The target is a resolvase/invertase-type recombinase catalytic domain-containing protein from Cyanophyceae.

Target sequence: MFVPLRKAVEILGFHPNTLRKYADEGKIKSIKNEAGQRLYDVQSYINGATRTSLVCYCRVSSTKQRDDLDRQVNFMYSFYPEAEIIKDIGSGLNFKRKGLKTILDRLLQGDKLTLVVAHRDRLCRFGFELIQYMVERNGGQIMVLDQTVHSPESELTADLLSILHIFSCRMHGLRKYSKKIKEDKNLPHNGAEENH

Starting nanobody binder, numbered sequentially along the chain: EVQLVESGGRLVRTGGSLRLSCAASGFTFGIDTMGWFRQAPGKEREVVAAIRISDGTTWHADFVKGRFTISRDNAKNTVYLQMNSLKPEDTAVYYCAARLSLRYQPPGKKILYWGQGTQVTVSS

Modelled complex:
Amino acid sequence: MFVPLRKAVEILGFHPNTLRKYADEGKIKSIKNEAGQRLYDVQSYINGATRTSLVCYCRVSSTKQRDDLDRQVNFMYSFYPEAEIIKDIGSGLNFKRKGLKTILDRLLQGDKLTLVVAHRDRLCRFGFELIQYMVERNGGQIMVLDQTVHSPESELTADLLSILHIFSCRMHGLRKYSKKIKEDKNLPHNGAEENH
Amino acid sequence: EVQLVESGGRLVRTGGSLRLSCAASGFTFGIDTMGWFRQAPGKEREVVAAIRISDGTTWHADFVKGRFTISRDNAKNTVYLQMNSLKPEDTAVYYCAARLSLRYQPPGKKILYWGQGTQVTVSS
């Protein structure tokens, strides 16, 4: 069923320019009537959107923050009861988190996800746009619910210190490797000695 | 756009009762869930109760079960929070929130809307 722009705006709540953009991009099916007026298939768009798997992701950095995790979970359960809730306790810098790894594995399999987080930093401290790209490439989206929910200052501070530690370790490792190369006149070559 | 207007917050005594209202206006067609949150000074905002518009299914936080009841006016886009047996620890700013149906996928459009808040103060 095709409707004119004004009615499509009323039903979907998009700005008229967004609806025109979506029609141009093929994200919403449209036709032109004999007067040249564009008509929009609102119901087909709504029906297509419901095929996306809905996942709510909740995270805190440590077990000491379990009350904050419970608040996130209560919110997601109360407002998104249809969603799968995935939880992690671990730093936003740690990409080996079990829950995050599950999400990434689904994305690599081509799954179309609507991923809901309370704040960007619940998903990760760094690399949000990369994960967003992966989600959007499969036709899904990331929904960040409320910018008034502030990330804890203590998490930010701990993450910054962890970043500095990682850089320090890498620089130390590079220094050791560089020294090893300079001191070894017999740099490894094919048929090299086996060391233990 | 969705607009939410809370009302009914005031000072009440411990053990007293209060009813909060939240009226939704603007683009209400896509609202599928409404609820109440609260934020005490120095604390994070927390969900108190929620109601699904389609079937009236309710959810209440454990810390308010038996004391608070969320309800909806079937003829209006209005939800209520009946607050009984009030305690000083219930003192907070109470916010109404509304969720748009996840069937909509609008770039740049919020799927969650907030009111301005209404102050509830429970005196000893």
């Amino acid at each position: 069923m095709f409707v004119p722009l004004r009615k499509a705006v009323e039903i979907l709540g998009f700005h008229p320019n967004t609806l025109r953009k979506y029609a141009d991009e093929g994200k919403i099916k449209s036709i032109k009537n004999e007067a040249g007026q564009r008509l929009y298939d609102v119901q087909s768009y709504i029906n297509g959107a419901t095929r996306t798997s809905l996942v709510c992701y909740c995270r805190v950095s440590s077990t000491k923050q379990r009350d904050d995790l419970d608040r996130q979970v209560n919110f997601m359960y109360s407002f998104y009861p249809e969603a799968e809730i995935i939880k992690d306790i671990g730093s936003g810098l740690n990409f080996k988190r079990k829950g995050l790894k599950t999400i990434l594995d689904r994305l690599l399999q081509g799954d179309k996800l609507t991923l809901v987080v309370a704040h960007r930093d619940r998903l990760c401290r760094f690399g949000f746009e990369l994960i967003q790209y992966m989600v959007e490439r499969n036709g899904g989206q990331i929904m960040v619910l409320d910018q008034t929910v502030h990330s804890p200052e203590s998490e930010l501070t701990a993450d910054l210190l962890s970043i500095l530690h990682i850089f320090s370790c890498r620089m130390h490792g590079l220094r050791k490797y560089s020294k090893k190369i300079k001191e070894d006149k017999n740099l490894p070559h094919n048929g090299a000695e086996e060391n233990h | 756009e969705v607009q939410l207007v809370e009302s009914g917050g005031r000072l009440v005594r411990t053990g007293g009762s209060l009813r909060l209202s939240c009226a939704a206006s603007g683009f209400t067609f896509g609202i599928d869930t409404m609820g109440w949150f609260r934020q005490a000074p120095g604390k994070e905002r927390e969900v108190v109760a929620a109601i699904r518009i389609s079937d009236g299914t309710t959810w209440h936080a454990d810390f308010v079960k038996g004391r608070f009841t969320i309800s909806r006016d079937n003829a209006k886009n209005t939800v209520y929070l009946q607050m009984n047996s009030l305690k000083p620890e219930d003192t907070a700013v109470y916010y109404c929130a509304a969720r748009l149906s996840l069937r909509y996928q609008p770039p740049g459009k919020k799927i969650l809307y907030w009111g301005q808040g209404t102050q509830v103060t429970v005196s000893s």

All structures and outcomes described here are computed predictions, and none has been measured.

Step 1 mutates the binder's CDR1 with T33V, and the modelled interface deteriorates sharply. T33 rests against target F79, whereas the valine variant cannot be placed on the target with confidence. Exchanging a hydroxyl for a methyl hardly alters size, and this contact does not explain so large a loss. The starting design remains the parent sequence.

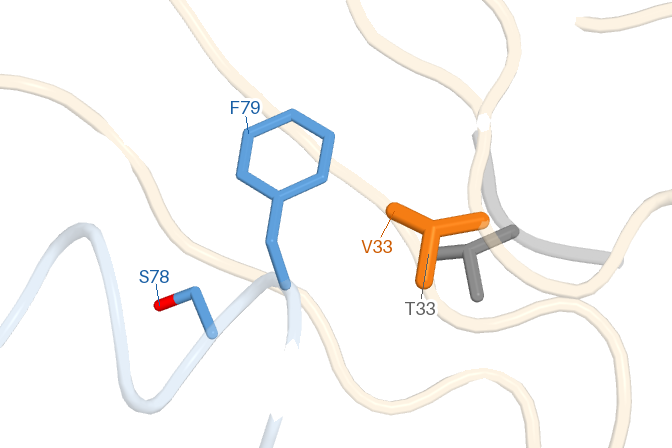
T33V beside target S78 and F79, with the old side chain in gray, the new one in orange and target residues in blue. Each close-up shows one of several predicted models, with close polar atoms joined by dashes; the discussion ignores those that don't recur across predictions.

Step 2, P106W in CDR3, underperforms badly in silico. The proline lies against target F14, and with tryptophan no reliable binding mode emerges. The bulky indole may be hard to accommodate in this part of the loop.

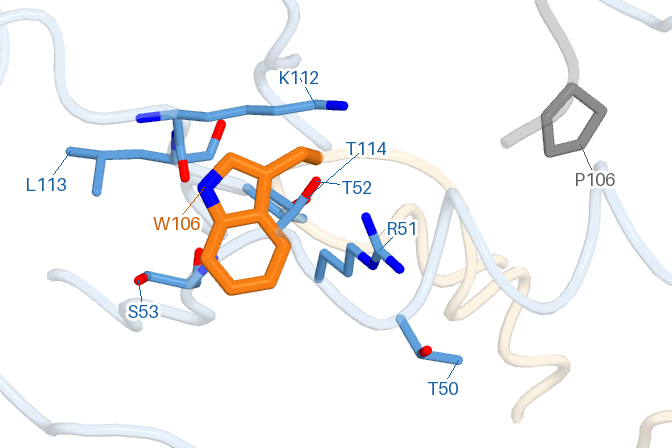
P106W laid onto the parent's pose, near target T50 to S53 and K112 to T114.

With Y104D, also in CDR3, step 3 falls far short of the parent sequence in silico. Y104 hydrogen-bonds to the backbone of target I11 and touches target L12 and I46, while the variant's placement is uncertain. Aspartate is short and charged, probably a poor substitute for a ring among these nonpolar neighbours.

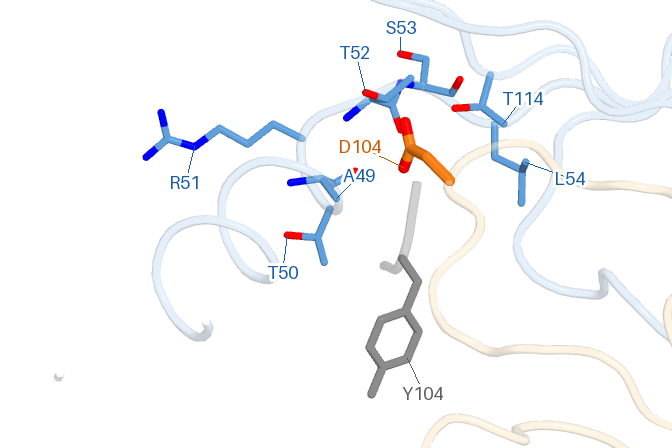
Y104D overlaid on the parent's pose, with target A49 to L54 and T114.

Step 4 introduces M34Q in CDR1, and the modelled interface deteriorates severely. M34 only grazes target F79, yet the glutamine variant has no dependable pose. Direct contacts explain little here. This position usually faces a nanobody's core, so a polar amide may unsettle the support beneath the loop.

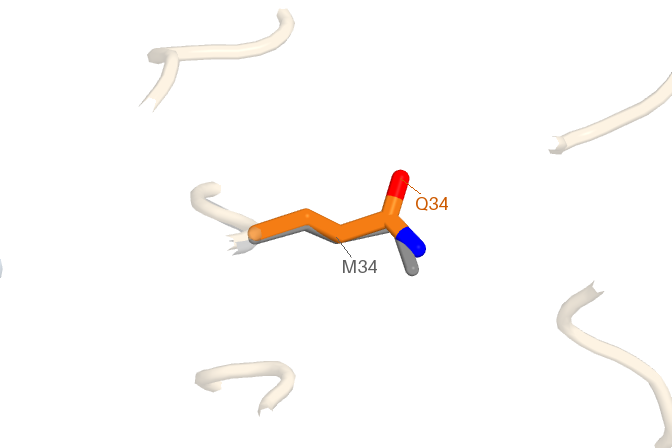
M34Q on the parent's pose, with no target residue near enough to draw.

In step 5, P106F, the modelled interface improves. Where proline met only target F14, phenylalanine also reaches target L12, Y45, I46 and A49. Its ring appears to suit this largely hydrophobic patch in a way the larger tryptophan does not. Elsewhere, binder E44 meets target H150 and binder Q105 meets target T114, while binder F29 leaves target I11 and binder I111 leaves target L145. P106F enters the parent sequence.

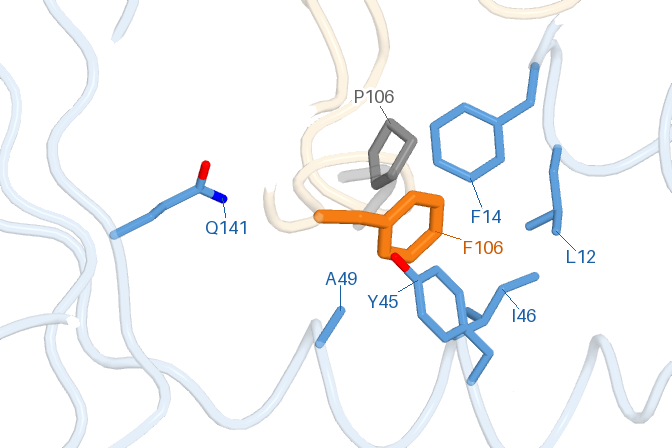
P106F, with the old binder laid onto the new pose, among target L12, F14, Y45, I46 and A49.

Step 6 pairs R99N with Q105Y in CDR3 and underperforms by a wide margin in silico. In the parent sequence, R99 hydrogen-bonds to the backbone of target F79, lies along target F79 and Y80, and forms a salt bridge with target E82. Binder Q105 touches target T114. The double mutant yields no trustworthy complex. Asparagine lacks arginine's reach and charge, making R99N the likelier cause, though neither mutation is tested alone.

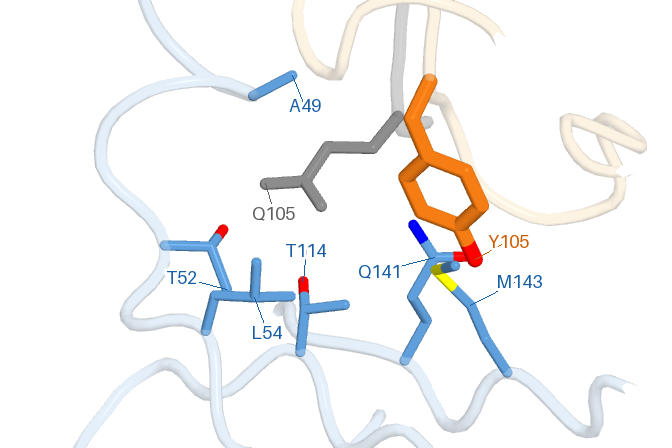
Q105Y on the parent's pose, near target L54, T114, Q141 and M143.

Step 7 combines M34I in CDR1 with A97I in CDR3, and the modelled interface holds about level. Residue 34 still brushes target F79, and residue 97 still sits against it. Binder R52 gains a salt bridge to target E82 and binder F27 touches target I11, but binder E44 loses target H150 and binder L112 loses target F79. These changes may cancel out. Neither mutation is kept.

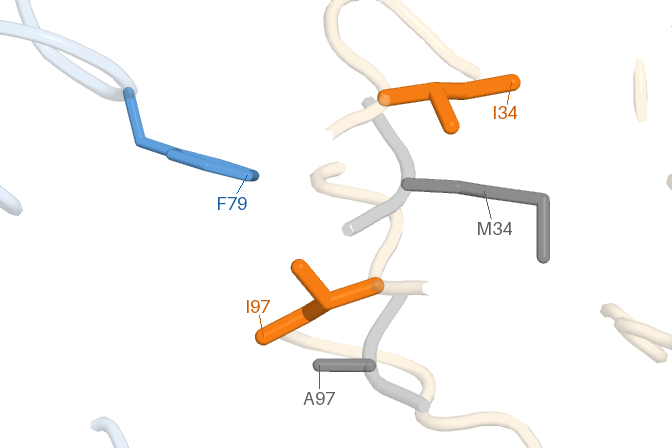
A97I and M34I with target F79.

The modelled interface deteriorates steeply with L102R, the CDR3 mutation of step 8. Leucine contacts target L54, Y80 and E82, and the arginine variant finds no convincing placement. Although arginine could in principle pair with target E82, its long, charged side chain may fit poorly beside the other, less polar residues.

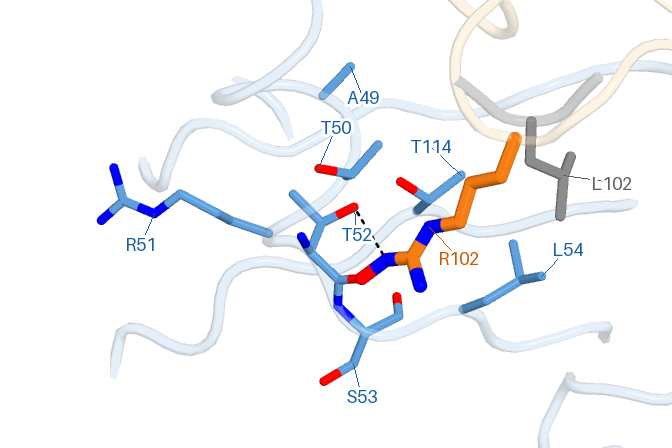
L102R with target A49 to L54 and T114.

Step 9 brings back T33V, now alongside K110A in CDR3, and the pair outperforms the parent sequence in silico. Valine rests on target F79 as threonine did, and residue 110 has no persistent target contact before or after. Binder Q105 loses target T114. These contacts do not explain the gain, and neither mutation can take sole credit. The contrast with step 1 suggests that the effect of T33V depends on the surrounding sequence. Both mutations are carried forward.

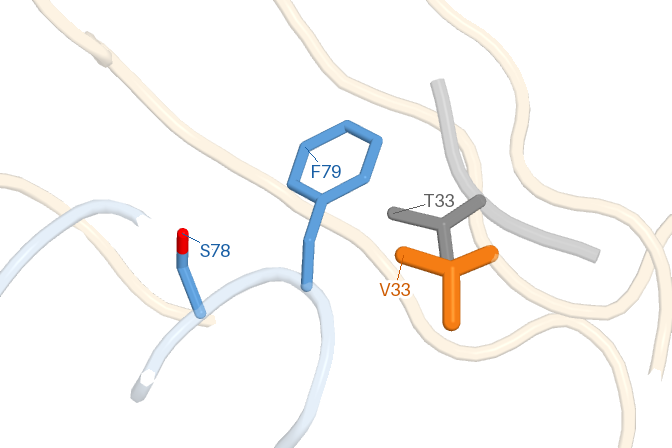
T33V next to target S78 and F79.

Step 10 makes two CDR3 mutations, L102H and F106I, and the variant underperforms in silico. L102 leans on target L54, whereas histidine merely skims target T50. F106, by now only lightly touching target I46, Q141 and M143, gives way to an isoleucine with no lasting contact. Reduced nonpolar packing at either position could be responsible, and both mutations are dropped.

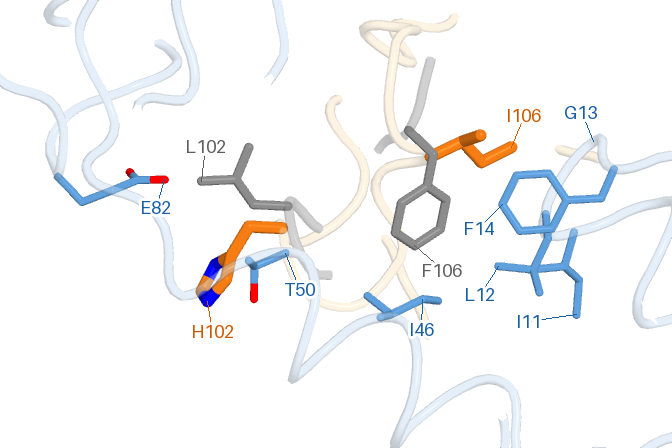
L102H and F106I with target I11 to F14, I46, T50 and E82.

Step 11 places I111P in CDR3, and the modelled interface improves. Isoleucine contacts target M143 and L145, and proline retains only the latter. The binder shifts, however, and its framework W114 comes against target F75. Proline restricts the backbone, so the benefit may come from a loop shape that permits this aromatic contact. The variant becomes the parent sequence.

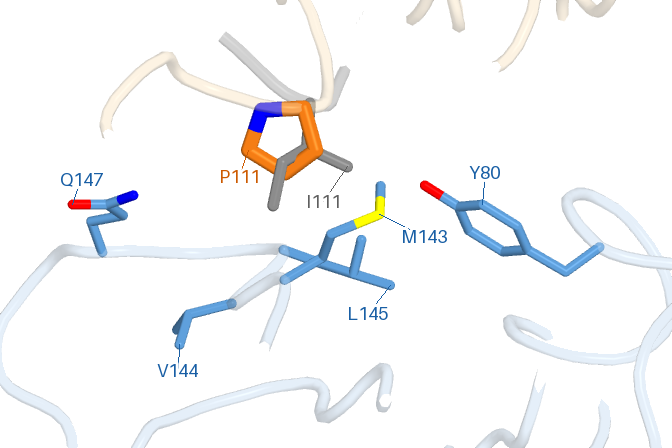
I111P near target Y80, M143, V144, L145 and Q147.

Step 12 is the reversion F106P, which underperforms in silico. Phenylalanine now sits against target Y45, while proline makes no consistent contact. The pose moves, so that binder V47 reaches target F79, binder L102 reaches target M143, and the backbone of binder G108 hydrogen-bonds to target Q141. In exchange, binder P111 and L112 leave target L145, and binder W114 leaves target F75. F106 stays, and it plausibly helps to maintain packing well beyond its own site.

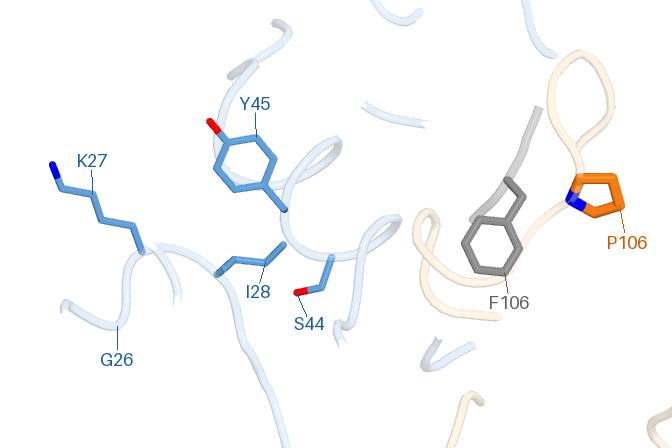
F106P with target G26 to I28, S44 and Y45.

Step 13 tries V33I in CDR1, leaving the modelled interface essentially unchanged. Isoleucine keeps the contact with target F79 and extends to target P81, and binder L102 picks up target Y80. There seems to be room for the extra carbon but no clear benefit, so the parent sequence retains valine.

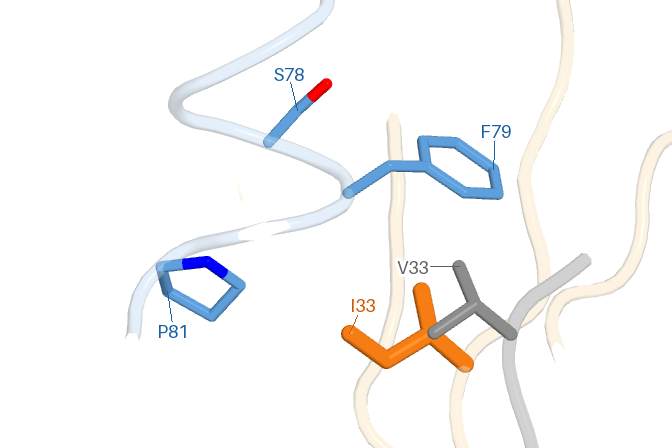
V33I beside target S78, F79 and P81.

With A50Q in CDR2, step 14 underperforms heavily in silico. The alanine methyl tucks against target S78 and F79, and the glutamine variant has no well-defined position on the target. A longer, polar side chain probably crowds this close-fitting spot.

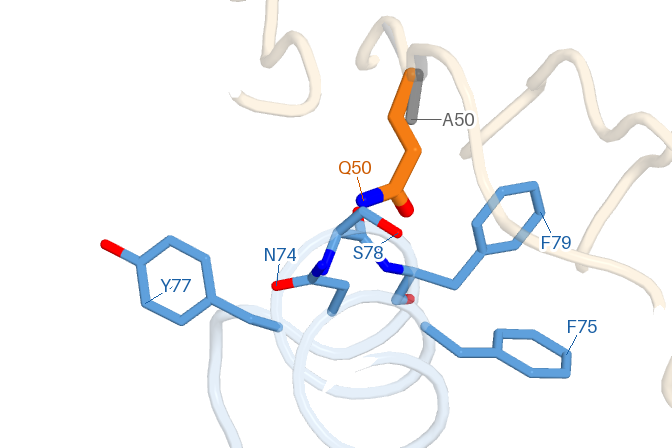
A50Q laid onto the parent's pose, with target N74, F75 and Y77 to F79.

In step 15, Y104W in CDR3, the modelled interface deteriorates. Y104 no longer has a stable target contact in this parent sequence, while tryptophan touches target I11. The added contact does not account for the decline, though the larger ring might disturb the loop. Tyrosine is retained.

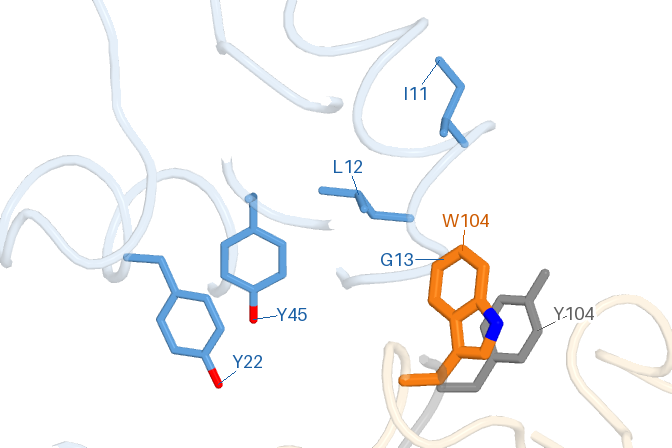
Y104W among target I11, L12, G13, Y22 and Y45.

The best design overall is the one from step 11, carrying T33V, P106F, K110A and I111P. It far outperforms the start in silico, and its predicted interface is moderately confident.

Final sequence: EVQLVESGGRLVRTGGSLRLSCAASGFTFGIDVMGWFRQAPGKEREVVAAIRISDGTTWHADFVKGRFTISRDNAKNTVYLQMNSLKPEDTAVYYCAARLSLRYQFPGKAPLYWGQGTQVTVSS

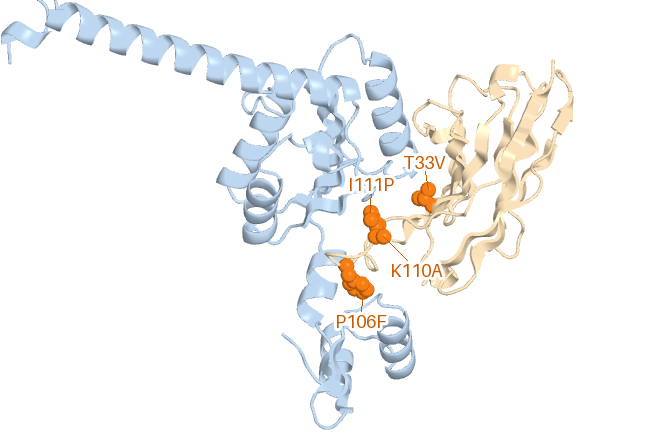
The whole final complex, with the target in pale blue, the binder in pale orange and side chains that differ from the start as orange spheres.

The predictions favor a binder that covers the target helix bearing F75 and F79 with nonpolar side chains. Binder V33, F37, V47, A50, W59, A97, L112 and W114 form that surface, so the framework shares the work with the loops. Small alanine is preferred to glutamine at position 50, whereas 33 and 97 appear to have room for isoleucine. Around this patch, long positive side chains meet acidic residues: binder R99 pairs with target E82 while hydrogen-bonding to the target F79 backbone, and binder R45, never varied here, pairs with target D146.

In CDR3, the models prefer leucine at 102 against target L54, phenylalanine at 106 against target Y45, proline at 111 against target L145, and tyrosine at 104. They disfavor the charged replacements tried at 102 and 104, tryptophan at 104 or 106, glutamine at 34 or 50, and probably the loss of R99. An extra contact alone does not ensure a better predicted interface, so each mutation is best judged in its current sequence, with the packing around target F75 and F79 preserved.